# Substitutions in a minibinder against a DUF6924 domain-containing protein

Target, a DUF6924 domain-containing protein: MRALPAITGRDEFDVLVVRTDYHDDQAWQDVMAALMEPWGDRQYEAHVHVIDNPAWAEATVDEALNAVCADQNLAVVFLADRTTMQAESHALLAVTTLTREECVDDEDYEQLTEFGREFRTVPAGVHDVHANLSIGNLGFEEYAAWAHDDPEGIYRSF

Starting binder: MKRKKRRKRKEIREELRRIVQEGLHEGDFEKLEEELRKLFEENGIPEYIFLYVLEAIEAVFKK

Structure prediction before any mutation:
Amino acid sequence: MRALPAITGRDEFDVLVVRTDYHDDQAWQDVMAALMEPWGDRQYEAHVHVIDNPAWAEATVDEALNAVCADQNLAVVFLADRTTMQAESHALLAVTTLTREECVDDEDYEQLTEFGREFRTVPAGVHDVHANLSIGNLGFEEYAAWAHDDPEGIYRSF
Amino acid sequence: MKRKKRRKRKEIREELRRIVQEGLHEGDFEKLEEELRKLFEENGIPEYIFLYVLEAIEAVFKK
């Protein structure tokens, strides 16, 4: 497992987005624009901590999770990977940081990961997912189930 | 490390669930929103987090 640069400077409530594909800067700028779109009638600013560093090129899910495992306030990581760049939806990969040690037992862990440890979400969905997971209003498995039921396998936000 | 903050989040989560459950049972969504906002403010949680949480409650739990 290669050593990835430390993540520093993230506010505990910021979304974490990690760029892992570095082949198409224009596609990445399109993803960034979608992530940063103001939302709501009051045009709230996006609160996203972005890793845009080629040292992260082709980082796997496990490599990304290992790099963030010390952050107890982070419930989900969003990867902007090759699929994100190439797909019309620009859907990012949401990855749970849940560990077995955080669960009551193995059965609890298996329930919370019933639909896997990852799902795809449209860029607008990263904020919704992050906010609700970070405070425990909704569970990762609920979002993963909604993505699973989508015809294209993508969570499309409320 | 630093399970202190994670345990604080668990306590907030439990209170949030109680507020939502009571609000839905009583049908008093104005009280639900007010109590939830107070919970988040008292614990230093940014307004944008609160608004996304409130939207989720309305979309998933309210009829």
């Amino acid at each position: 497992m290669r050593a990835l640069p430390a993540i520093t400077g993230r506010d505990e409530f910021d979304v974490l987005v990690v760029r892992t594909d570095y082949h198409d800067d224009q596609a990445w700028q399109d993803v960034m624009a979608a992530l940063m779109e103001p939302w709501g009638d009051r045009q709230y600013e996006a609160h996203v901590h972005v890793i845009d560093n080629p040292a992260w090129a082709e980082a796997t899910v496990d490599e990304a999770l290992n790099a963030v495992c010390a952050d107890q306030n982070l419930a989900v990581v969003f990867l902007a990977d090759r699929t994100t760049m190439q797909a019309e939806s620009h859907a990012l990969l949401a990855v749970t940081t849940l560990t077995r040690e955080e669960c009551v037992d193995d059965e609890d862990y298996e329930q919370l990961t019933e639909f896997g440890r990852e799902f795809r979400t449209v860029p607008a969905g990263v904020h919704d997912v992050h906010a609700n997971l970070s405070i425990g209003n909704l569970g990762f498995e609920e979002y993963a189930a909604w993505a699973h039921d989508d015809p294209e396998g993508i969570y499309r936000s409320f | 490390m630093k399970r202190k903050k994670r345990r604080k989040r668990k306590e907030i989560r439990e209170e949030l669930r109680r507020i939502v459950q009571e609000g839905l049972h009583e049908g008093d969504f104005e009280k639900l929103e007010e109590e939830l906002r107070k919970l988040f403010e008292e614990n230093g949680i940014p307004e944008y987090i609160f608004l996304y949480v409130l939207e989720a409650i309305e979309a998933v739990f309210k009829k």

Every structure and binding outcome here comes from computation, not measurement.

## Step 1: Lys2Tyr, Ile12Phe, Arg17Gln and Phe40Tyr

Together, Lys2Tyr, Ile12Phe, Arg17Gln and Phe40Tyr appear to compromise predicted binding severely. Beforehand, binder Ile12 and Phe40 both rest against target Ile135, and binder Arg17 hydrogen-bonds to the backbone of target Gly136. Larger side chains might crowd Ile135, but the variant cannot be placed reliably, so the cause is uncertain. The starting design remains the current lead.

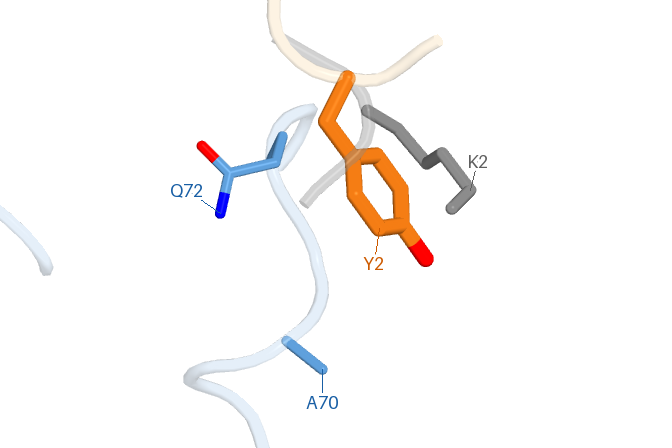
Binder Lys2Tyr (old side chain gray, new orange) with target Ala70 and Gln72 (blue). The close-ups each come from a single predicted structure, whose polar contacts are dashed; only those that persist from model to model count as bonds in the text.

## Step 2: Leu16Phe and Tyr48Ile

If you make Leu16Phe and Tyr48Ile, predicted binding goes up. In binder helix 1, Phe16 offers a larger hydrophobic surface to the same target residues, Ile135 and Asn137. In helix 3, position 48 leaves target Phe13 and His47 for Trp39 and Tyr44, whose aromatic rings suit a nonpolar isoleucine. Binder Arg13 also gains hydrogen bonds to the target backbone. Either substitution could be responsible, and both carry forward.

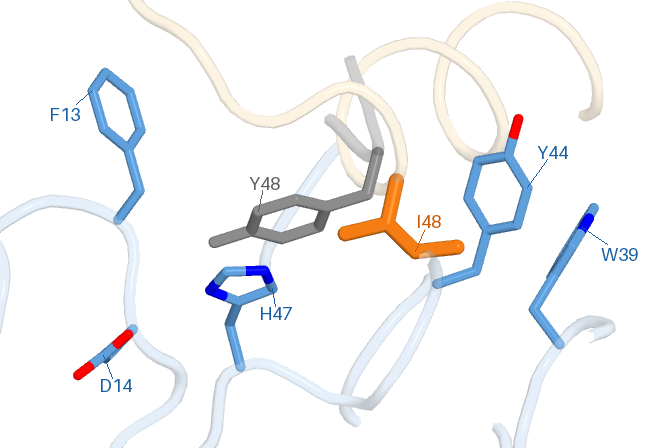
Binder Tyr48Ile with target Phe13, Trp39, Tyr44 and His47.

## Step 3: Glu55Pro

Once Glu55Pro is made, the binder is expected to grip more loosely than the current lead. Position 55 nearly loses touch with target Phe158, and binder Ala56, Ala59 and Val60 also shed contacts. Proline lacks the amide hydrogen that helical hydrogen bonding requires, so it probably distorts helix 3. It is discarded.

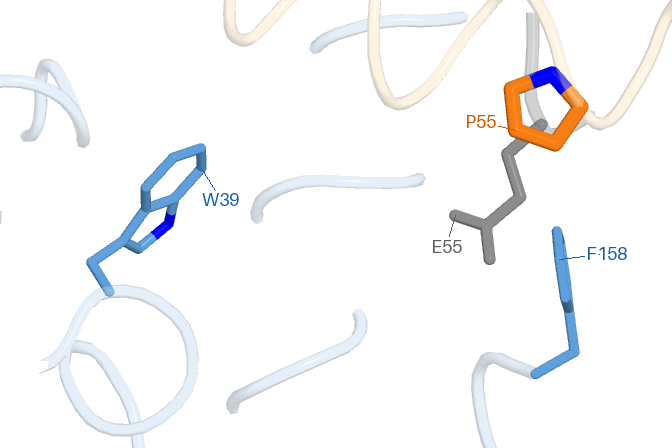
Binder Glu55Pro with target Trp39 and Phe158.

## Step 4: Tyr52Ala

With Tyr52Ala, modelled binding drops. The tyrosine reaches from helix 3 to target Trp39, His127 and Asp128, whereas alanine meets only Trp39. New contacts from binder Ile48 and Glu55 apparently cannot make up for the missing ring, and the current lead stands.

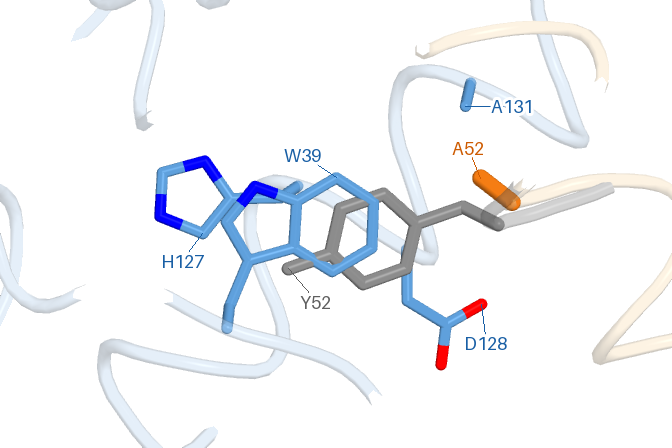
Binder Tyr52Ala with target Trp39, His127 and Asp128.

## Step 5: Arg6Ile and Phe16Arg

The Arg6Ile and Phe16Arg variant is predicted to bind far worse and is dropped. Binder position 6 only grazes the target in either form. Arg16 gains hydrogen bonds to the backbone of target Ile135 and Gly136, but placing a charge against that hydrophobic isoleucine may cost more than those bonds return.

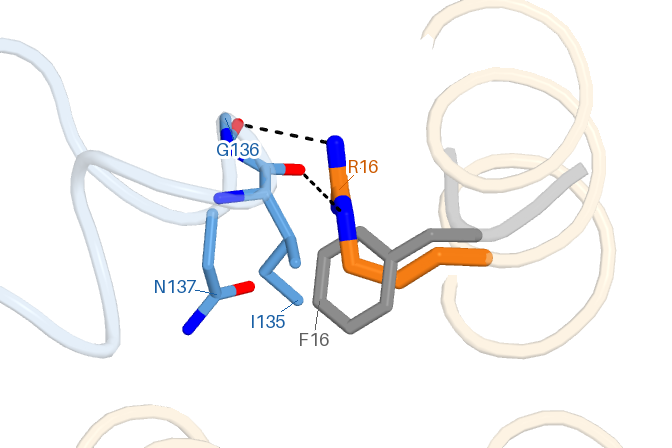
Binder Phe16Arg with target Ile135, Gly136 and Asn137.

## Step 6: Arg9Lys, Phe16Leu, Ile45Met and Ile48Arg

For Arg9Lys, Phe16Leu, Ile45Met and Ile48Arg, the computed consequence is weaker binding. Binder Lys9 loses arginine's salt bridge to target Glu12, while Met45, in a binder loop, adds contact with target Ile135. Binder Arg48 pairs with target Asp14 but abandons Trp39 and Tyr44, and binder Arg13 loses its hydrogen bonds to the target backbone. Undoing the contacts from step 2 may explain the result. None of the four is kept.

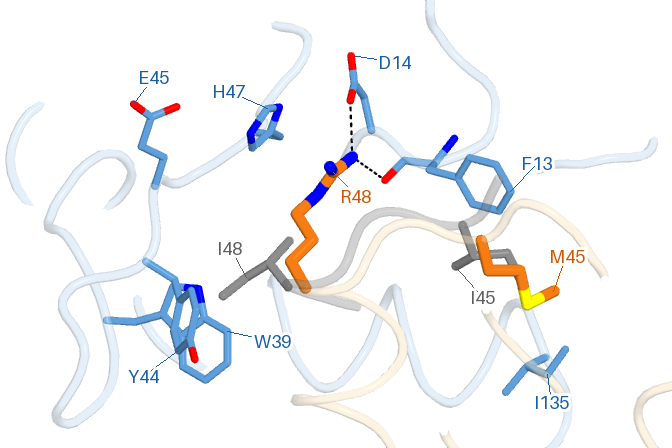
Binder Ile48Arg and Ile45Met with target Phe13, Asp14, Trp39, Tyr44 and Ile135.

## Step 7: Arg9Leu and Phe16Asn

In the prediction, Arg9Leu with Phe16Asn appears to weaken binding. Binder Leu9 retains only target Asn73 from arginine's several partners. Binder Asn16 hydrogen-bonds to target Asn137 but offers Ile135 much less nonpolar surface. Either change could be at fault, and the pair is set aside.

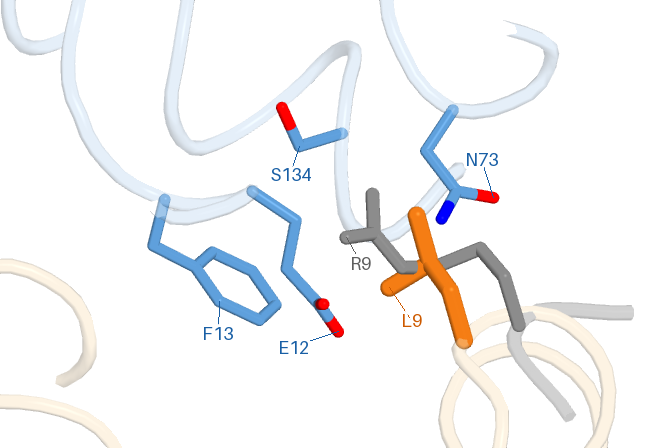
Binder Arg9Leu with target Glu12, Phe13, Asn73 and Ser134.

## Step 8: Phe16Gln and Ala56Asn

If you introduce Phe16Gln and Ala56Asn, predicted binding falls sharply. Binder Gln16 merely brushes target residues 135 to 137. Binder Asn56 trades target Phe158 for Leu138 and a hydrogen bond to Asn137, while binder Val60 loses target Trp146 and Phe158. Poorer hydrophobic packing on two helices plausibly outweighs the polar gains, and neither substitution is retained.

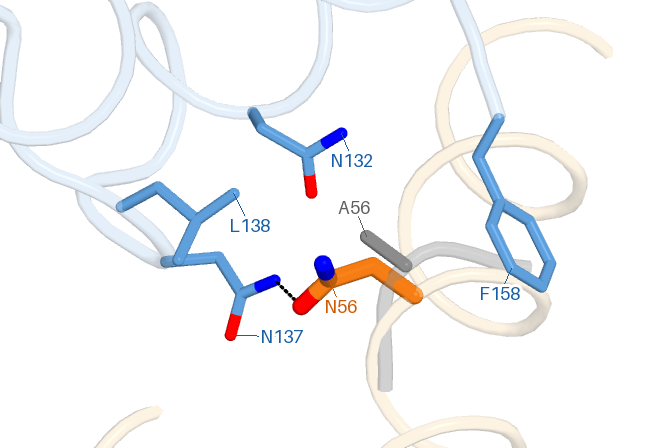
Binder Ala56Asn with target Asn137, Leu138 and Phe158.

## Step 9: Arg9Met

Once Arg9Met is made, the predicted grip is about as tight as the current lead's. Methionine gives up the salt bridge to target Glu12 and the hydrogen bonds, but keeps contact with target Phe13 and Asn73 and adds Ile135. Packing therefore seems able to stand in for the polar interactions. Without a gain, the binder keeps Arg9.

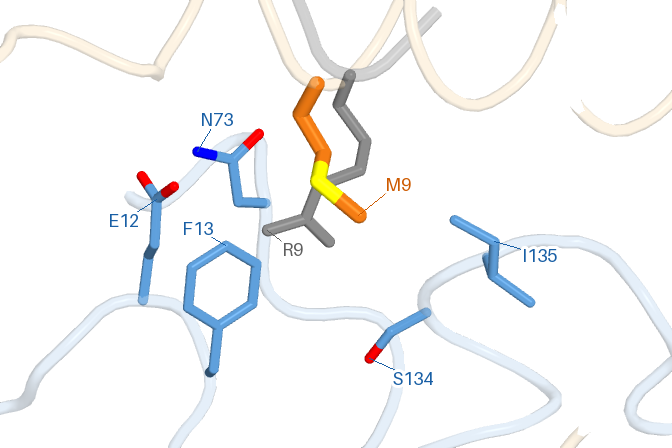
Binder Arg9Met with target Glu12, Phe13, Asn73 and Ile135.

## Step 10: Glu55Ala and Ala59Glu

With Glu55Ala and Ala59Glu, modelled binding holds steady. Both helix 3 positions lose contact with target Phe158, as does binder Val60, suggesting that these particular contacts contribute little. The current lead is unchanged.

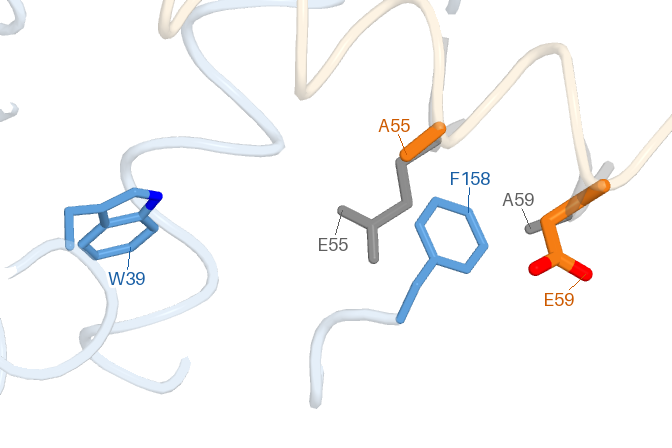
Binder Glu55Ala and Ala59Glu with target Trp39 and Phe158.

## Step 11: Met1Ser, Leu51Glu, Tyr52Ala and Ala56His

The variant with Met1Ser, Leu51Glu, Tyr52Ala and Ala56His is predicted to bind better and becomes the current lead. Where binder Ala56 touches only target Phe158, histidine also meets Asn132, Leu138 and Trp146 and hydrogen-bonds to Asp128. Binder Glu51 adds contact with target Trp39, and the backbone of binder Ala52 bonds to target Asn132. Position 1 makes no lasting contact.

Tyr52Ala is unfavorable alone, so context matters. Removing the tyrosine may free room near target Asp128 for histidine, whose ring can both pack and hydrogen-bond, although no variant isolates that pairing.

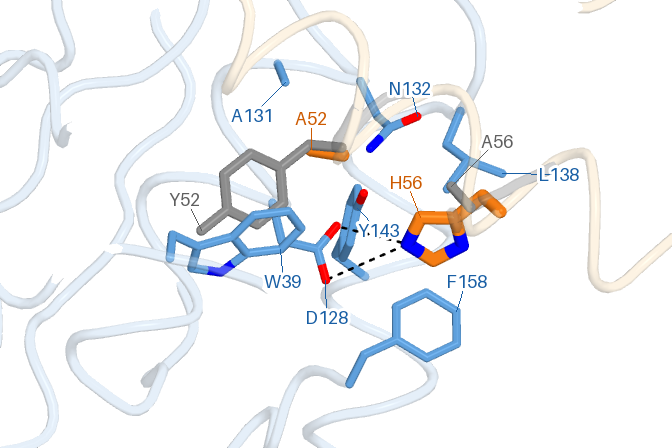
Binder Ala56His and Tyr52Ala with target Trp39, Asp128, Asn132, Leu138 and Phe158.

## Step 12: Glu55Pro

For Glu55Pro in this new background, the computed consequence is weaker binding. It removes a negative charge near target Asp41, which ought to help, but proline finds no steady partner and binder Glu51 loses target Trp39. Helix distortion is again the likely cost, and proline is rejected.

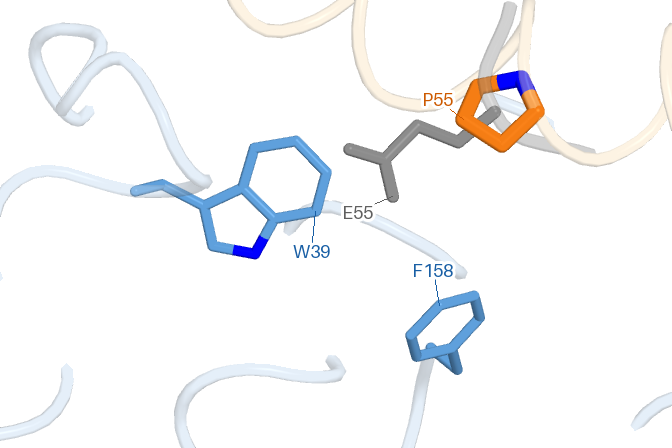
Binder Glu55Pro with target Trp39 and Phe158.

## Step 13: Arg6Lys and Glu55Pro

Combining Arg6Lys with Glu55Pro appears to impair predicted binding. Binder Lys6 loses arginine's hydrogen bond to target Gln72. Pro55 does reach target Phe158, but its helix neighbors Glu51 and Val53 each lose a contact, consistent with backbone strain. The current lead stays.

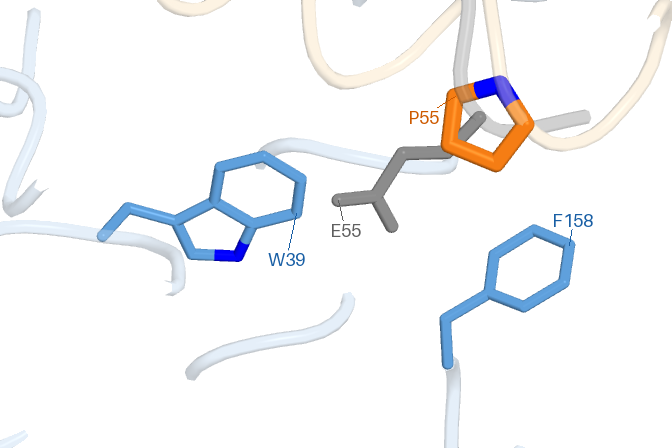
Binder Glu55Pro with target Trp39 and Phe158.

## Step 14: Ile57Met

If you make Ile57Met, predicted binding goes down. Either side chain at this helix 3 position only skims target Asn137, so the contacts do not explain the loss. Isoleucine is retained.

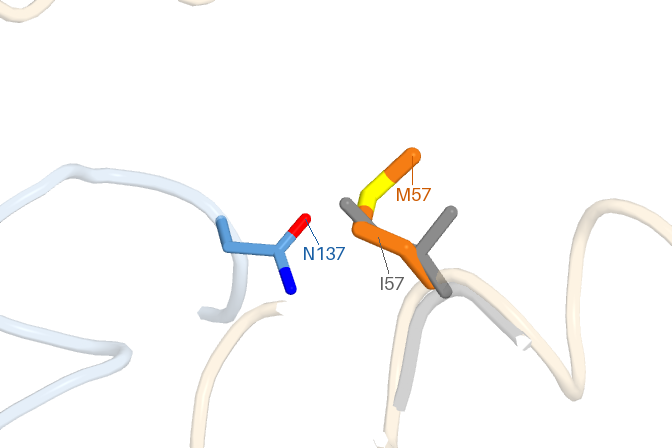
Binder Ile57Met with target Asn137.

## Step 15: Glu55Leu

Once Glu55Leu is made, the binder is expected to grip more tightly than the current lead. Leucine removes the like charge near target Asp41 and settles against target Trp39 and Phe158. Alanine and proline also remove that charge without a gain in their variants, so the advantage probably involves hydrophobic bulk on an intact helix. Leu55 carries forward.

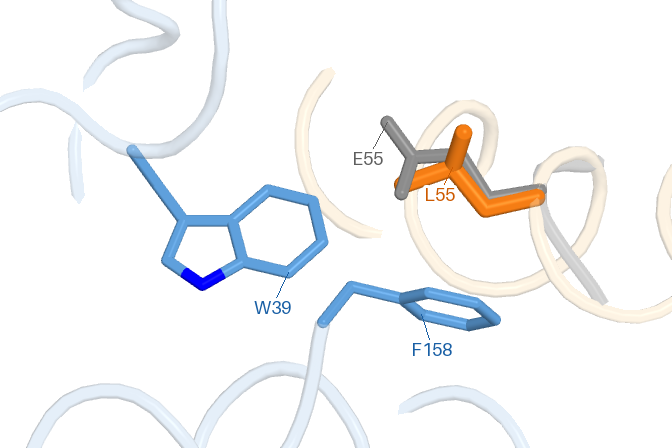
Binder Glu55Leu with target Trp39 and Phe158.

## Step 16: Arg9Gln, Phe16Ser, Phe40Leu and Ile49Leu

With Arg9Gln, Phe16Ser, Phe40Leu and Ile49Leu, modelled binding drops steeply. In the current lead, Phe16 and Phe40 cover target Ile135, while binder Arg9 and Ile49 meet target Phe13. Removing both binder rings may dismantle this patch, but no reliable bound arrangement emerges to confirm it. The variant is discarded.

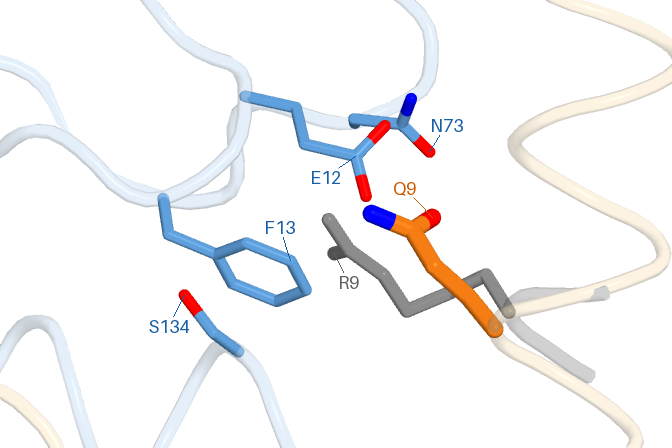
Binder Arg9Gln, superimposed on the current lead's pose, with target Glu12, Phe13, Asn73 and Ser134.

## The final design and what the target favors

The best design comes from step 15 and is predicted to bind far better than the start, with a confidently modelled interface. It carries Met1Ser, Leu16Phe, Tyr48Ile, Leu51Glu, Tyr52Ala, Glu55Leu and Ala56His.

Final binder: SKRKKRRKRKEIREEFRRIVQEGLHEGDFEKLEEELRKLFEENGIPEIIFEAVLLHIEAVFKK

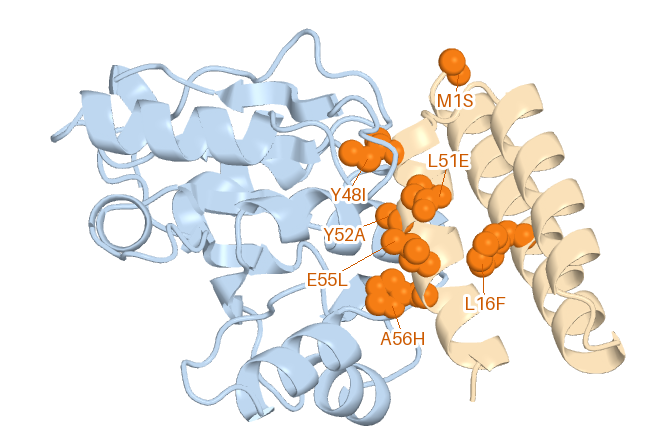
The final complex, with the target pale blue, the binder pale orange and side chains that differ from the start as orange spheres.

The predictions favor hydrophobic cover over two regions of the target. Around target Ile135 and Phe13, the binder supplies Phe16, Phe40, Ile45, Ile49 and Val53, supported by hydrogen bonds from Arg13 to the target backbone. Binder position 9 accepts the long side chain of either arginine or methionine.

Around target Trp39, Tyr44 and Phe158, they favor aliphatic side chains at binder positions 48 and 55, with the clearest evidence for Leu55. Nearby, binder His56 reaches target Asp128, and a small Ala52 is favored only in the combination that includes His56 and Glu51.

The predictions disfavor proline at binder position 55 and methionine at 57. Every variant with a polar or charged residue at 16 also fares worse, though always alongside other substitutions. New hydrogen bonds or salt bridges seem a poor trade when they cost hydrophobic packing against this target.